Biochemist: The starting design is a 72-residue minibinder against an OmpA family protein from Inhella.

The target sequence is: MKPRPELRLRTLRPLGAALLLALGACSTPLPTEPTGAGLPLAPVEVYEPLRQLGFQRTEEGWLLDLGAQSQFEFGSDSLGSEAMIKLHRIGRALVRLEFAHCRIEGHADEIGSEAFNQQLSERRAHAVARVLLAAGLPPERLQVQGFGKRRPIASNQTDAGRAQNRRVVLIVPAAG

The starting binder is: MEIILIEIIFIIDLRDPQLKQIKKRLKKGESKEELKEYLEKNMKIYKKIFSDYAPELLEGLKNIVLKFIEKN

Backbone model:
Amino acid sequence: MKPRPELRLRTLRPLGAALLLALGACSTPLPTEPTGAGLPLAPVEVYEPLRQLGFQRTEEGWLLDLGAQSQFEFGSDSLGSEAMIKLHRIGRALVRLEFAHCRIEGHADEIGSEAFNQQLSERRAHAVARVLLAAGLPPERLQVQGFGKRRPIASNQTDAGRAQNRRVVLIVPAAG
Amino acid sequence: MEIILIEIIFIIDLRDPQLKQIKKRLKKGESKEELKEYLEKNMKIYKKIFSDYAPELLEGLKNIVLKFIEKN
Repeated sequence: MKPRPELRLRTLRPLGAALLLALGACSTPLPTEPTGAGLPLAPVEVYEPLRQLGFQRTEEGWLLDLGAQSQFEFGSDSLGSEAMIKLHRIGRALVRLEFAHCRIEGHADEIGSEAFNQQLSERRAHAVARVLLAAGLPPERLQVQGFGKRRPIASNQTDAGRAQNRRVVLIVPAAG
Repeated sequence: MEIILIEIIFIIDLRDPQLKQIKKRLKKGESKEELKEYLEKNMKIYKKIFSDYAPELLEGLKNIVLKFIEKN
């Protein structure tokens, strides 16, 4: 009956929004010249900053699972203040690195229709993307996609498994 | 009102990186037409990602960056 395009002020209840706004509102320009523009970064150099941010090396590159319980509640695409602060720091760090693109994948648990979960997972991925963009990530380097409930990583038969499936994953391909 | 405030903050945070990229591309010798195409491509992405936000704010961002491009 009420589509989401006319945002409900209630959906943005700003428990910590004032804090997040202050952190992101007025930044001095950061020095940016130490990117690996001239030479490919050695794996150790790229590895250490991303690893300290929580990324893990995989075959696809550097992967960060943002965790469902600390990021999104059931049926929600709202980020808490702590998650937004962490994501903003991640975004600032990524801006300093040279990479072809960053992939943002949204996921949902099994509860609900396929269409509902597709839309929810996309909205979750978009919520993360908005913070990374505000941190300075170039839009042309983002690939954003929701996968609905099609890619579970844990059992949908338990509350804990469903919480793990409600997630957003960041993937930074390894520099070659 | 709460939505508007948050959206204003996000737009402020988008502006400076966009202007920095435009300045960098100007120094590399890109034409005004190339800079406007870059901006338009970015605006399409922003409209998708911020689809639930007030579109007037993104249009304002576009106009600020366009004015910078035209002036230089």

How does it sit on the target?

Structural biologist: Every structure and binding change here is a computational prediction, not an observation. The binder uses two helices. On the first, Phe10 rests against target Met84 and Arg130, while Asp13, Leu14 and Pro17 meet target Ala134, Leu133 and Gly136, respectively.

On the second, Tyr38 lies against target Glu140, and Asn42, Ile45 and Tyr46 gather around target Pro139. Binder Tyr46, Ile49 and Phe50 all reach target Leu133, with Ile49 and Phe50 also meeting target Arg130. In the binder's following loop, Asp52 forms a salt bridge with target Arg123, and Tyr53 hydrogen-bonds to target Arg130.

Biochemist: Take that design as the running best. Is binding lost with F50Y?

Structural biologist: Yes, predicted binding declines sharply. Binder Phe50 lays its ring against target Arg130 and Leu133. Tyrosine adds only a hydroxyl, yet this candidate cannot be placed reliably on the target. A polar tip may be costly in that spot, though there are no new contacts to confirm it. Phe50 stays.

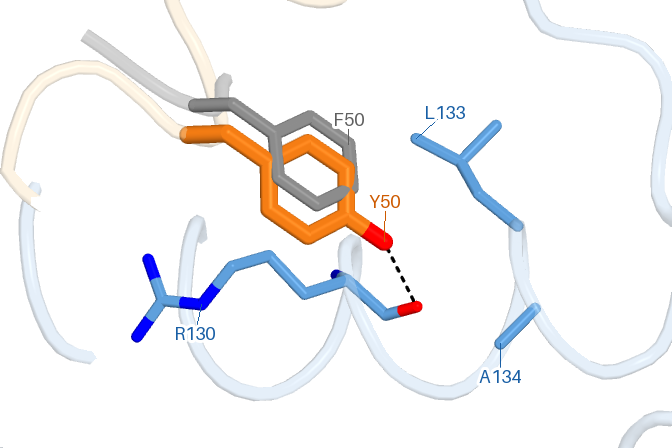
Close-up of F50Y, with the old side chain in gray, the new one in orange and target Arg130, Leu133 and Ala134 in blue. Only one of the repeated predictions is pictured each time, with dashes for its possible hydrogen bonds; the description keeps to bonds found in a majority of the models.

Biochemist: True or false: the L14Y candidate binds the target less tightly than the running best does.

Structural biologist: True, it is predicted to bind far less tightly. Leu14, on the binder's first helix, makes a hydrophobic contact with target Leu133, and with tyrosine no dependable bound arrangement emerges. I infer that a long ring with a polar end fits poorly where a compact, nonpolar side chain sits. The substitution is dropped.

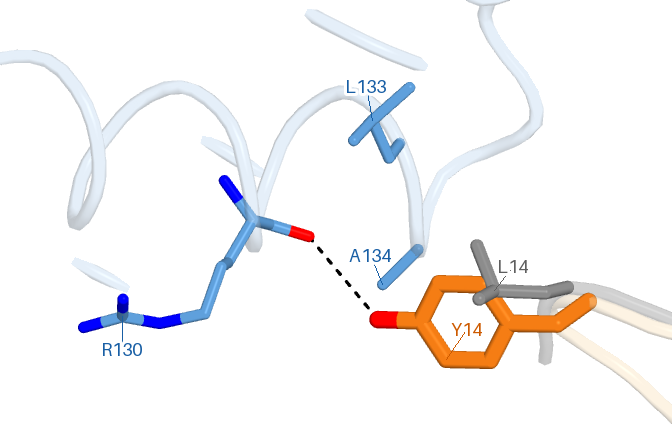
Close-up of L14Y with target Arg130, Leu133 and Ala134.

Biochemist: Predict the consequence of N42E for target engagement.

Structural biologist: Probably much weaker engagement. Asn42, on the binder's second helix, rests on target Pro139, whereas the glutamate candidate has no clear docking position. Glutamate is longer and negatively charged, and target Glu140 is next door, so repulsion is a plausible cause. The starting design remains the running best.

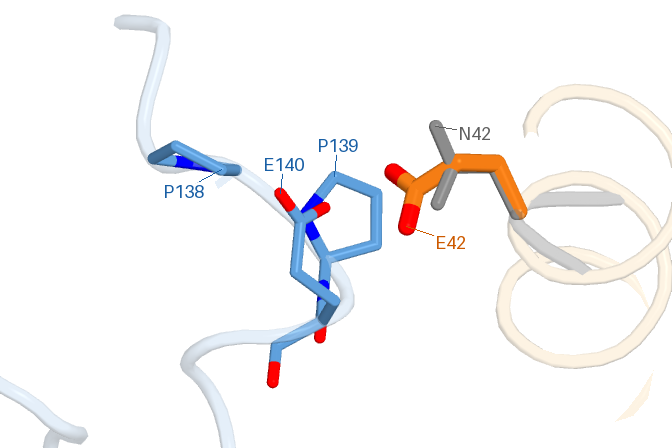
Close-up of N42E, laid onto the earlier design's pose, with target Pro138, Pro139 and Glu140.

Biochemist: Does M1R cost any binding?

Structural biologist: Yes, computed binding declines. Met1, at the binder's tip, only grazes target Leu9, and arginine finds no lasting partner. The binder also moves, and its Ile49 loses contact with target Val144. That loss may contribute, but the contacts don't explain why a terminal substitution causes it. Met1 is kept.

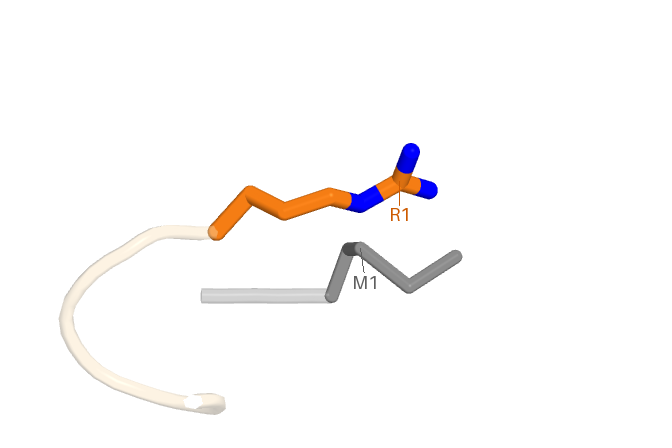
Close-up of M1R, with the old binder laid onto the new pose and no target residue close enough to be drawn.

Biochemist: True or false: E2K loosens binding compared with the running best.

Structural biologist: False; predicted binding is roughly equal. Neither glutamate nor lysine at binder position 2 keeps any hold on the target. The binder settles a little differently, but reversing a charge that has no partner appears to matter little. The substitution is not carried forward.

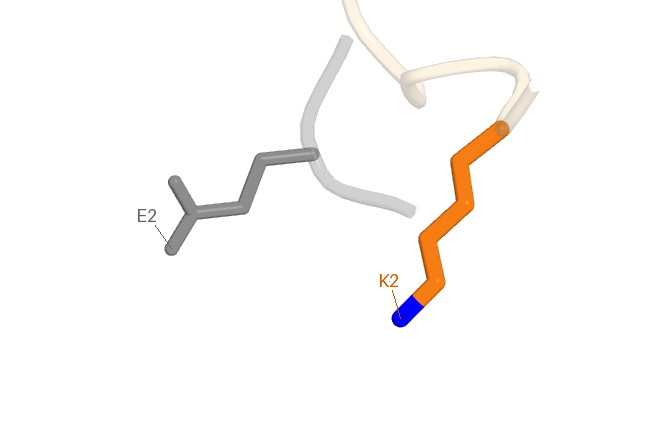
Close-up of E2K, with the old binder laid onto the new pose and no target residue within drawing range.

Biochemist: What would you expect P17A to do to engagement?

Structural biologist: Probably make it much stronger, and this candidate becomes the running best. Binder Pro17 sits against target Gly136, while alanine only brushes that residue and target Leu133. The binder repositions, so its Gln21 comes to rest on target Pro138 and its Phe50 leaves target Leu133.

Alanine's own contacts hardly account for so large a gain. Proline lacks the backbone amide hydrogen used in helical hydrogen bonds and can kink a helix, whereas alanine favors helices. My inference is that a more regular first helix seats better on the target.

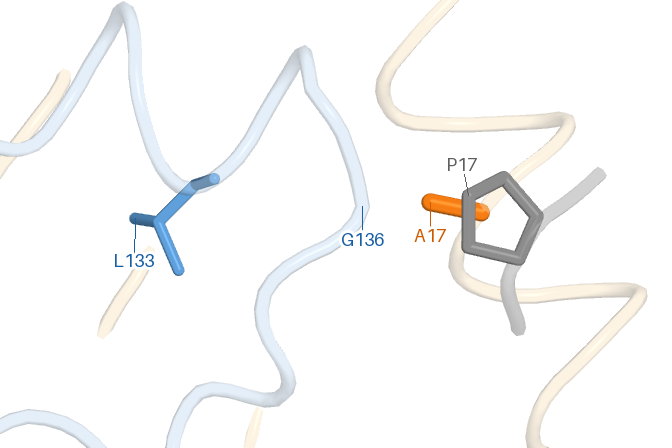
Close-up of P17A with target Leu133 and Gly136.

Biochemist: With Ala17 now in the binder, is binding lost with F50Y?

Structural biologist: Yes, modelled binding declines. Like the phenylalanine, binder Tyr50 lies against target Arg130, and it adds a hydrogen bond to that residue's backbone. But the binder shifts, separating its Phe10 from target Arg130 and its Ile49 from target Val144. Accommodating the hydroxyl seems to cost more in packing than the new bond repays. The running best keeps Phe50.

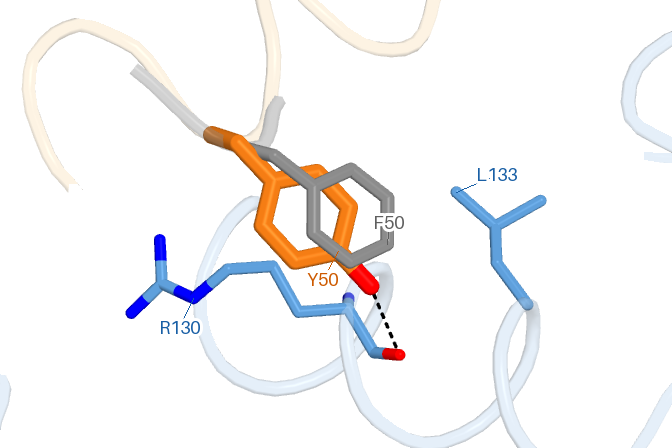
Close-up of F50Y with target Arg130 and Leu133.

Biochemist: True or false: the L14E candidate holds the target less tightly than the running best.

Structural biologist: True, and the predicted loss is large. Binder Leu14 still meets target Leu133, but with glutamate the model settles on no trustworthy complex. Pressing a charge against a nonpolar side chain means shedding water with little in return. As with tyrosine, the likely trouble is giving up a well-fitted hydrocarbon, and Leu14 stays.

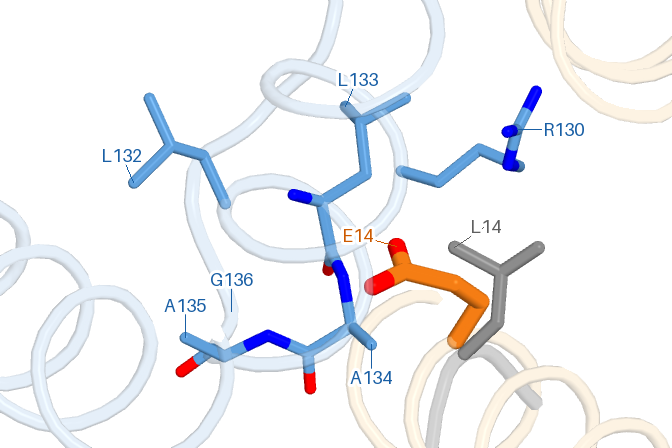
Close-up of L14E, laid onto the earlier design's pose, with target residues including Arg130, Leu133 and Ala134.

Biochemist: Predict how I49N affects engagement.

Structural biologist: It probably becomes far weaker. Binder Ile49 nestles among target His126, Ala129, Arg130, Leu133 and Val144, and its backbone hydrogen-bonds to that arginine. With asparagine, the binder's placement becomes uncertain. A smaller, polar side chain presumably cannot fill this largely hydrophobic patch between helix and strand. The candidate is set aside.

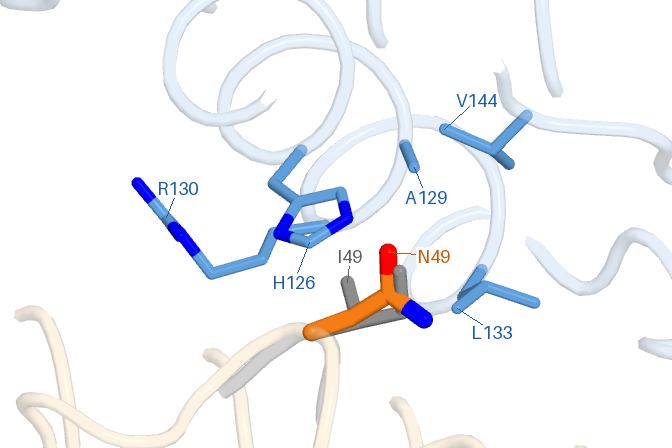
Close-up of I49N, laid onto the earlier design's pose, with target His126, Ala129, Arg130, Leu133 and Val144.

Biochemist: Is binding lost when L14Y is made in the Ala17 binder?

Structural biologist: Yes, predicted binding falls steeply. The contact between binder Leu14 and target Leu133 again gives way to a complex too uncertain to interpret. Removing the nearby proline apparently does nothing to make this site suit a bulky, polar-tipped ring. The running best is unchanged.

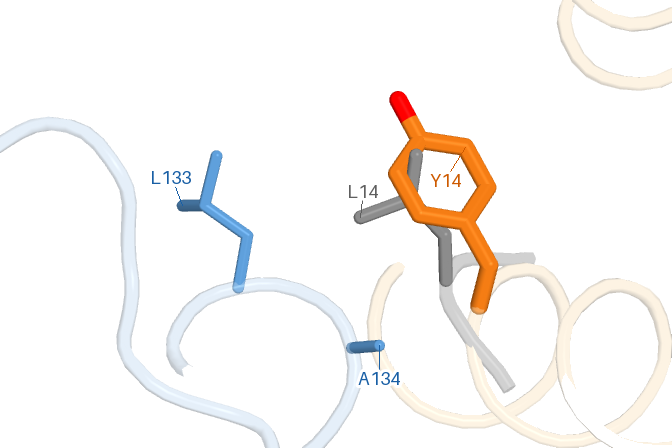
Close-up of L14Y, laid onto the earlier design's pose, with target Leu133 and Ala134.

Biochemist: True or false: the I49M candidate binds less tightly than the running best.

Structural biologist: True, it is expected to bind much less tightly. Binder Ile49 spans the patch from target His126 to Val144, while the methionine candidate finds no convincing seat. Methionine is hydrophobic too, but longer, unbranched and more flexible. Taken with asparagine, this suggests that the patch needs isoleucine's shape as well as its nonpolar character. Ile49 is retained.

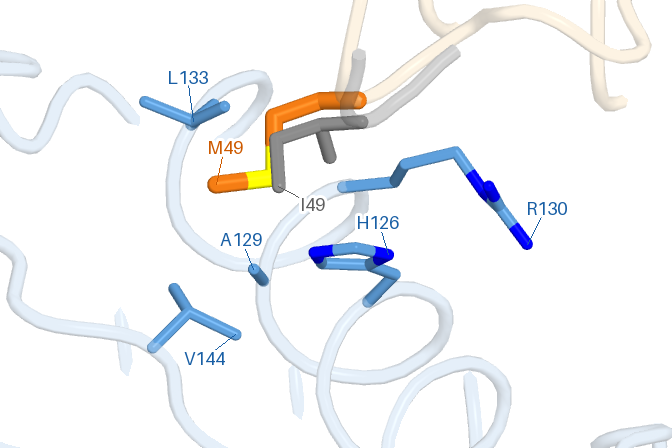
Close-up of I49M with target His126, Ala129, Arg130, Leu133 and Val144.

Biochemist: What is your prediction for engagement with Q21L?

Structural biologist: Probably stronger engagement, so Q21L joins P17A in the running best. Gln21, on the binder's first helix, already leans on target Pro138, and leucine keeps that partner as the binder adjusts its position. A proline ring offers a hydrocarbon surface, which plausibly suits leucine better than a polar amide.

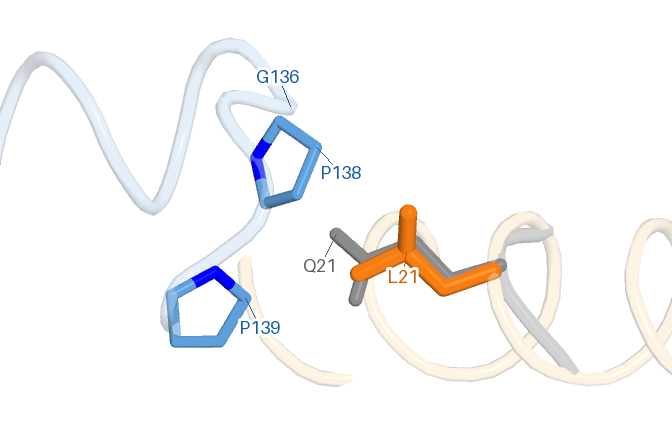
Close-up of Q21L, with the old binder laid onto the new pose, beside target Gly136, Pro138 and Pro139.

Biochemist: Is binding lost with F10V?

Structural biologist: No, it is predicted to be roughly preserved. In the running best, Phe10 touches target Met84, Arg130, Val131 and Ala134. Valine merely skims that alanine, and the binder shifts. The contacts don't explain this tolerance, which shows that a side chain can touch a broad surface without being essential. With no clear gain, Phe10 remains.

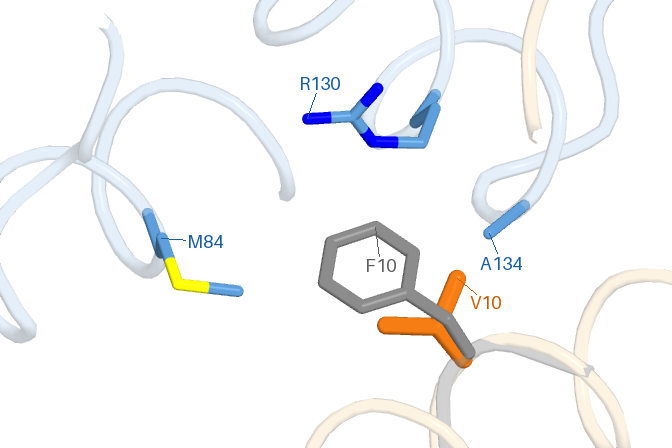
Close-up of F10V, with the old binder laid onto the new pose, beside target Met84, Arg130 and Ala134.

Biochemist: True or false: F50I gives weaker binding than the running best.

Structural biologist: True, computed binding is far weaker. Isoleucine at binder position 50 still lies against target Arg130, as phenylalanine does. However, the binder moves, its Phe10 parting from target Met84 and Val131 and its Ile49 from target Val144. A branched side chain may be unable to support the same seating as a flat ring. The substitution is dropped.

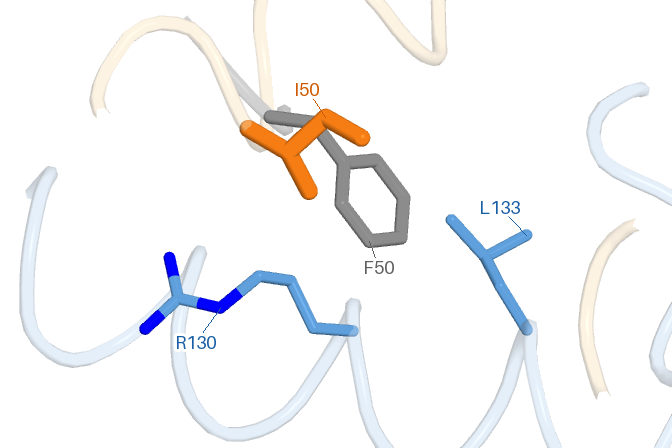
Close-up of F50I with target Arg130 and Leu133.

Biochemist: Predict the consequence of F50Q for engagement.

Structural biologist: Probably much weaker engagement. Glutamine makes only glancing contact with target Arg130, where binder Phe50 rests against it. The binder shifts, and its Phe10, Lys48 and Ile49 lose target Ala134, His126 and Val144, respectively. With tyrosine and isoleucine also faring worse, I infer that this site prefers an aromatic ring without a polar tip. Phe50 stays.

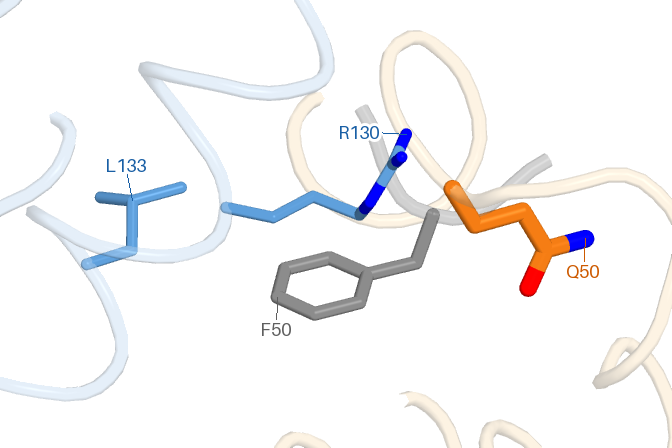
Close-up of F50Q with target Arg130 and Leu133.

Biochemist: Which design comes out best overall?

Structural biologist: The P17A/Q21L design, which is predicted to bind far better than the start and has a confidently modelled interface.

Its sequence is: MEIILIEIIFIIDLRDAQLKLIKKRLKKGESKEELKEYLEKNMKIYKKIFSDYAPELLEGLKNIVLKFIEKN

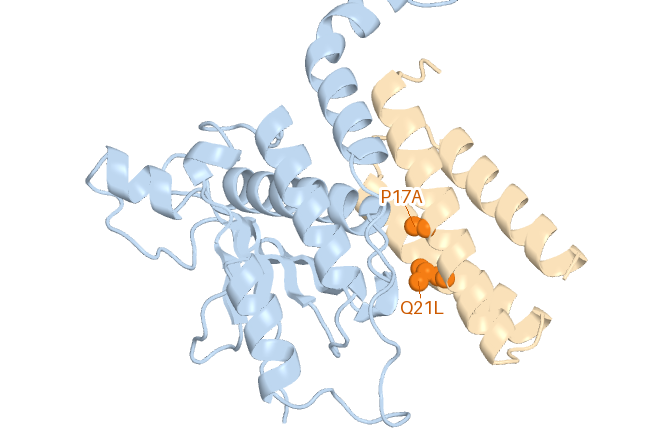
The whole final complex, with the target in pale blue, the binder in pale orange and the P17A/Q21L side chains as orange spheres.

Biochemist: So what does this target want from a binder?

Structural biologist: The predictions favor closely fitted hydrophobic side chains around target Arg130 and Leu133: leucine at binder position 14, isoleucine at 49 and phenylalanine at 50. They also favor alanine over proline at binder position 17, leucine at 21 against target Pro138, and neutral asparagine over glutamate at 42 beside target Pro139.

At the edge of the final model, target Glu140 forms a salt bridge with binder Arg25 and a hydrogen bond with binder Tyr38, while binder Lys20 sits near the like-charged target Arg92. No substitution tests those positions. The binder appears to tolerate lysine at position 2 and valine at 10, but arginine at 1 is disfavored.

Above all, the predictions argue against adding polarity or changing shape at binder positions 14, 49 and 50, where even conservative-looking substitutions such as I49M and F50Y are expected to weaken binding.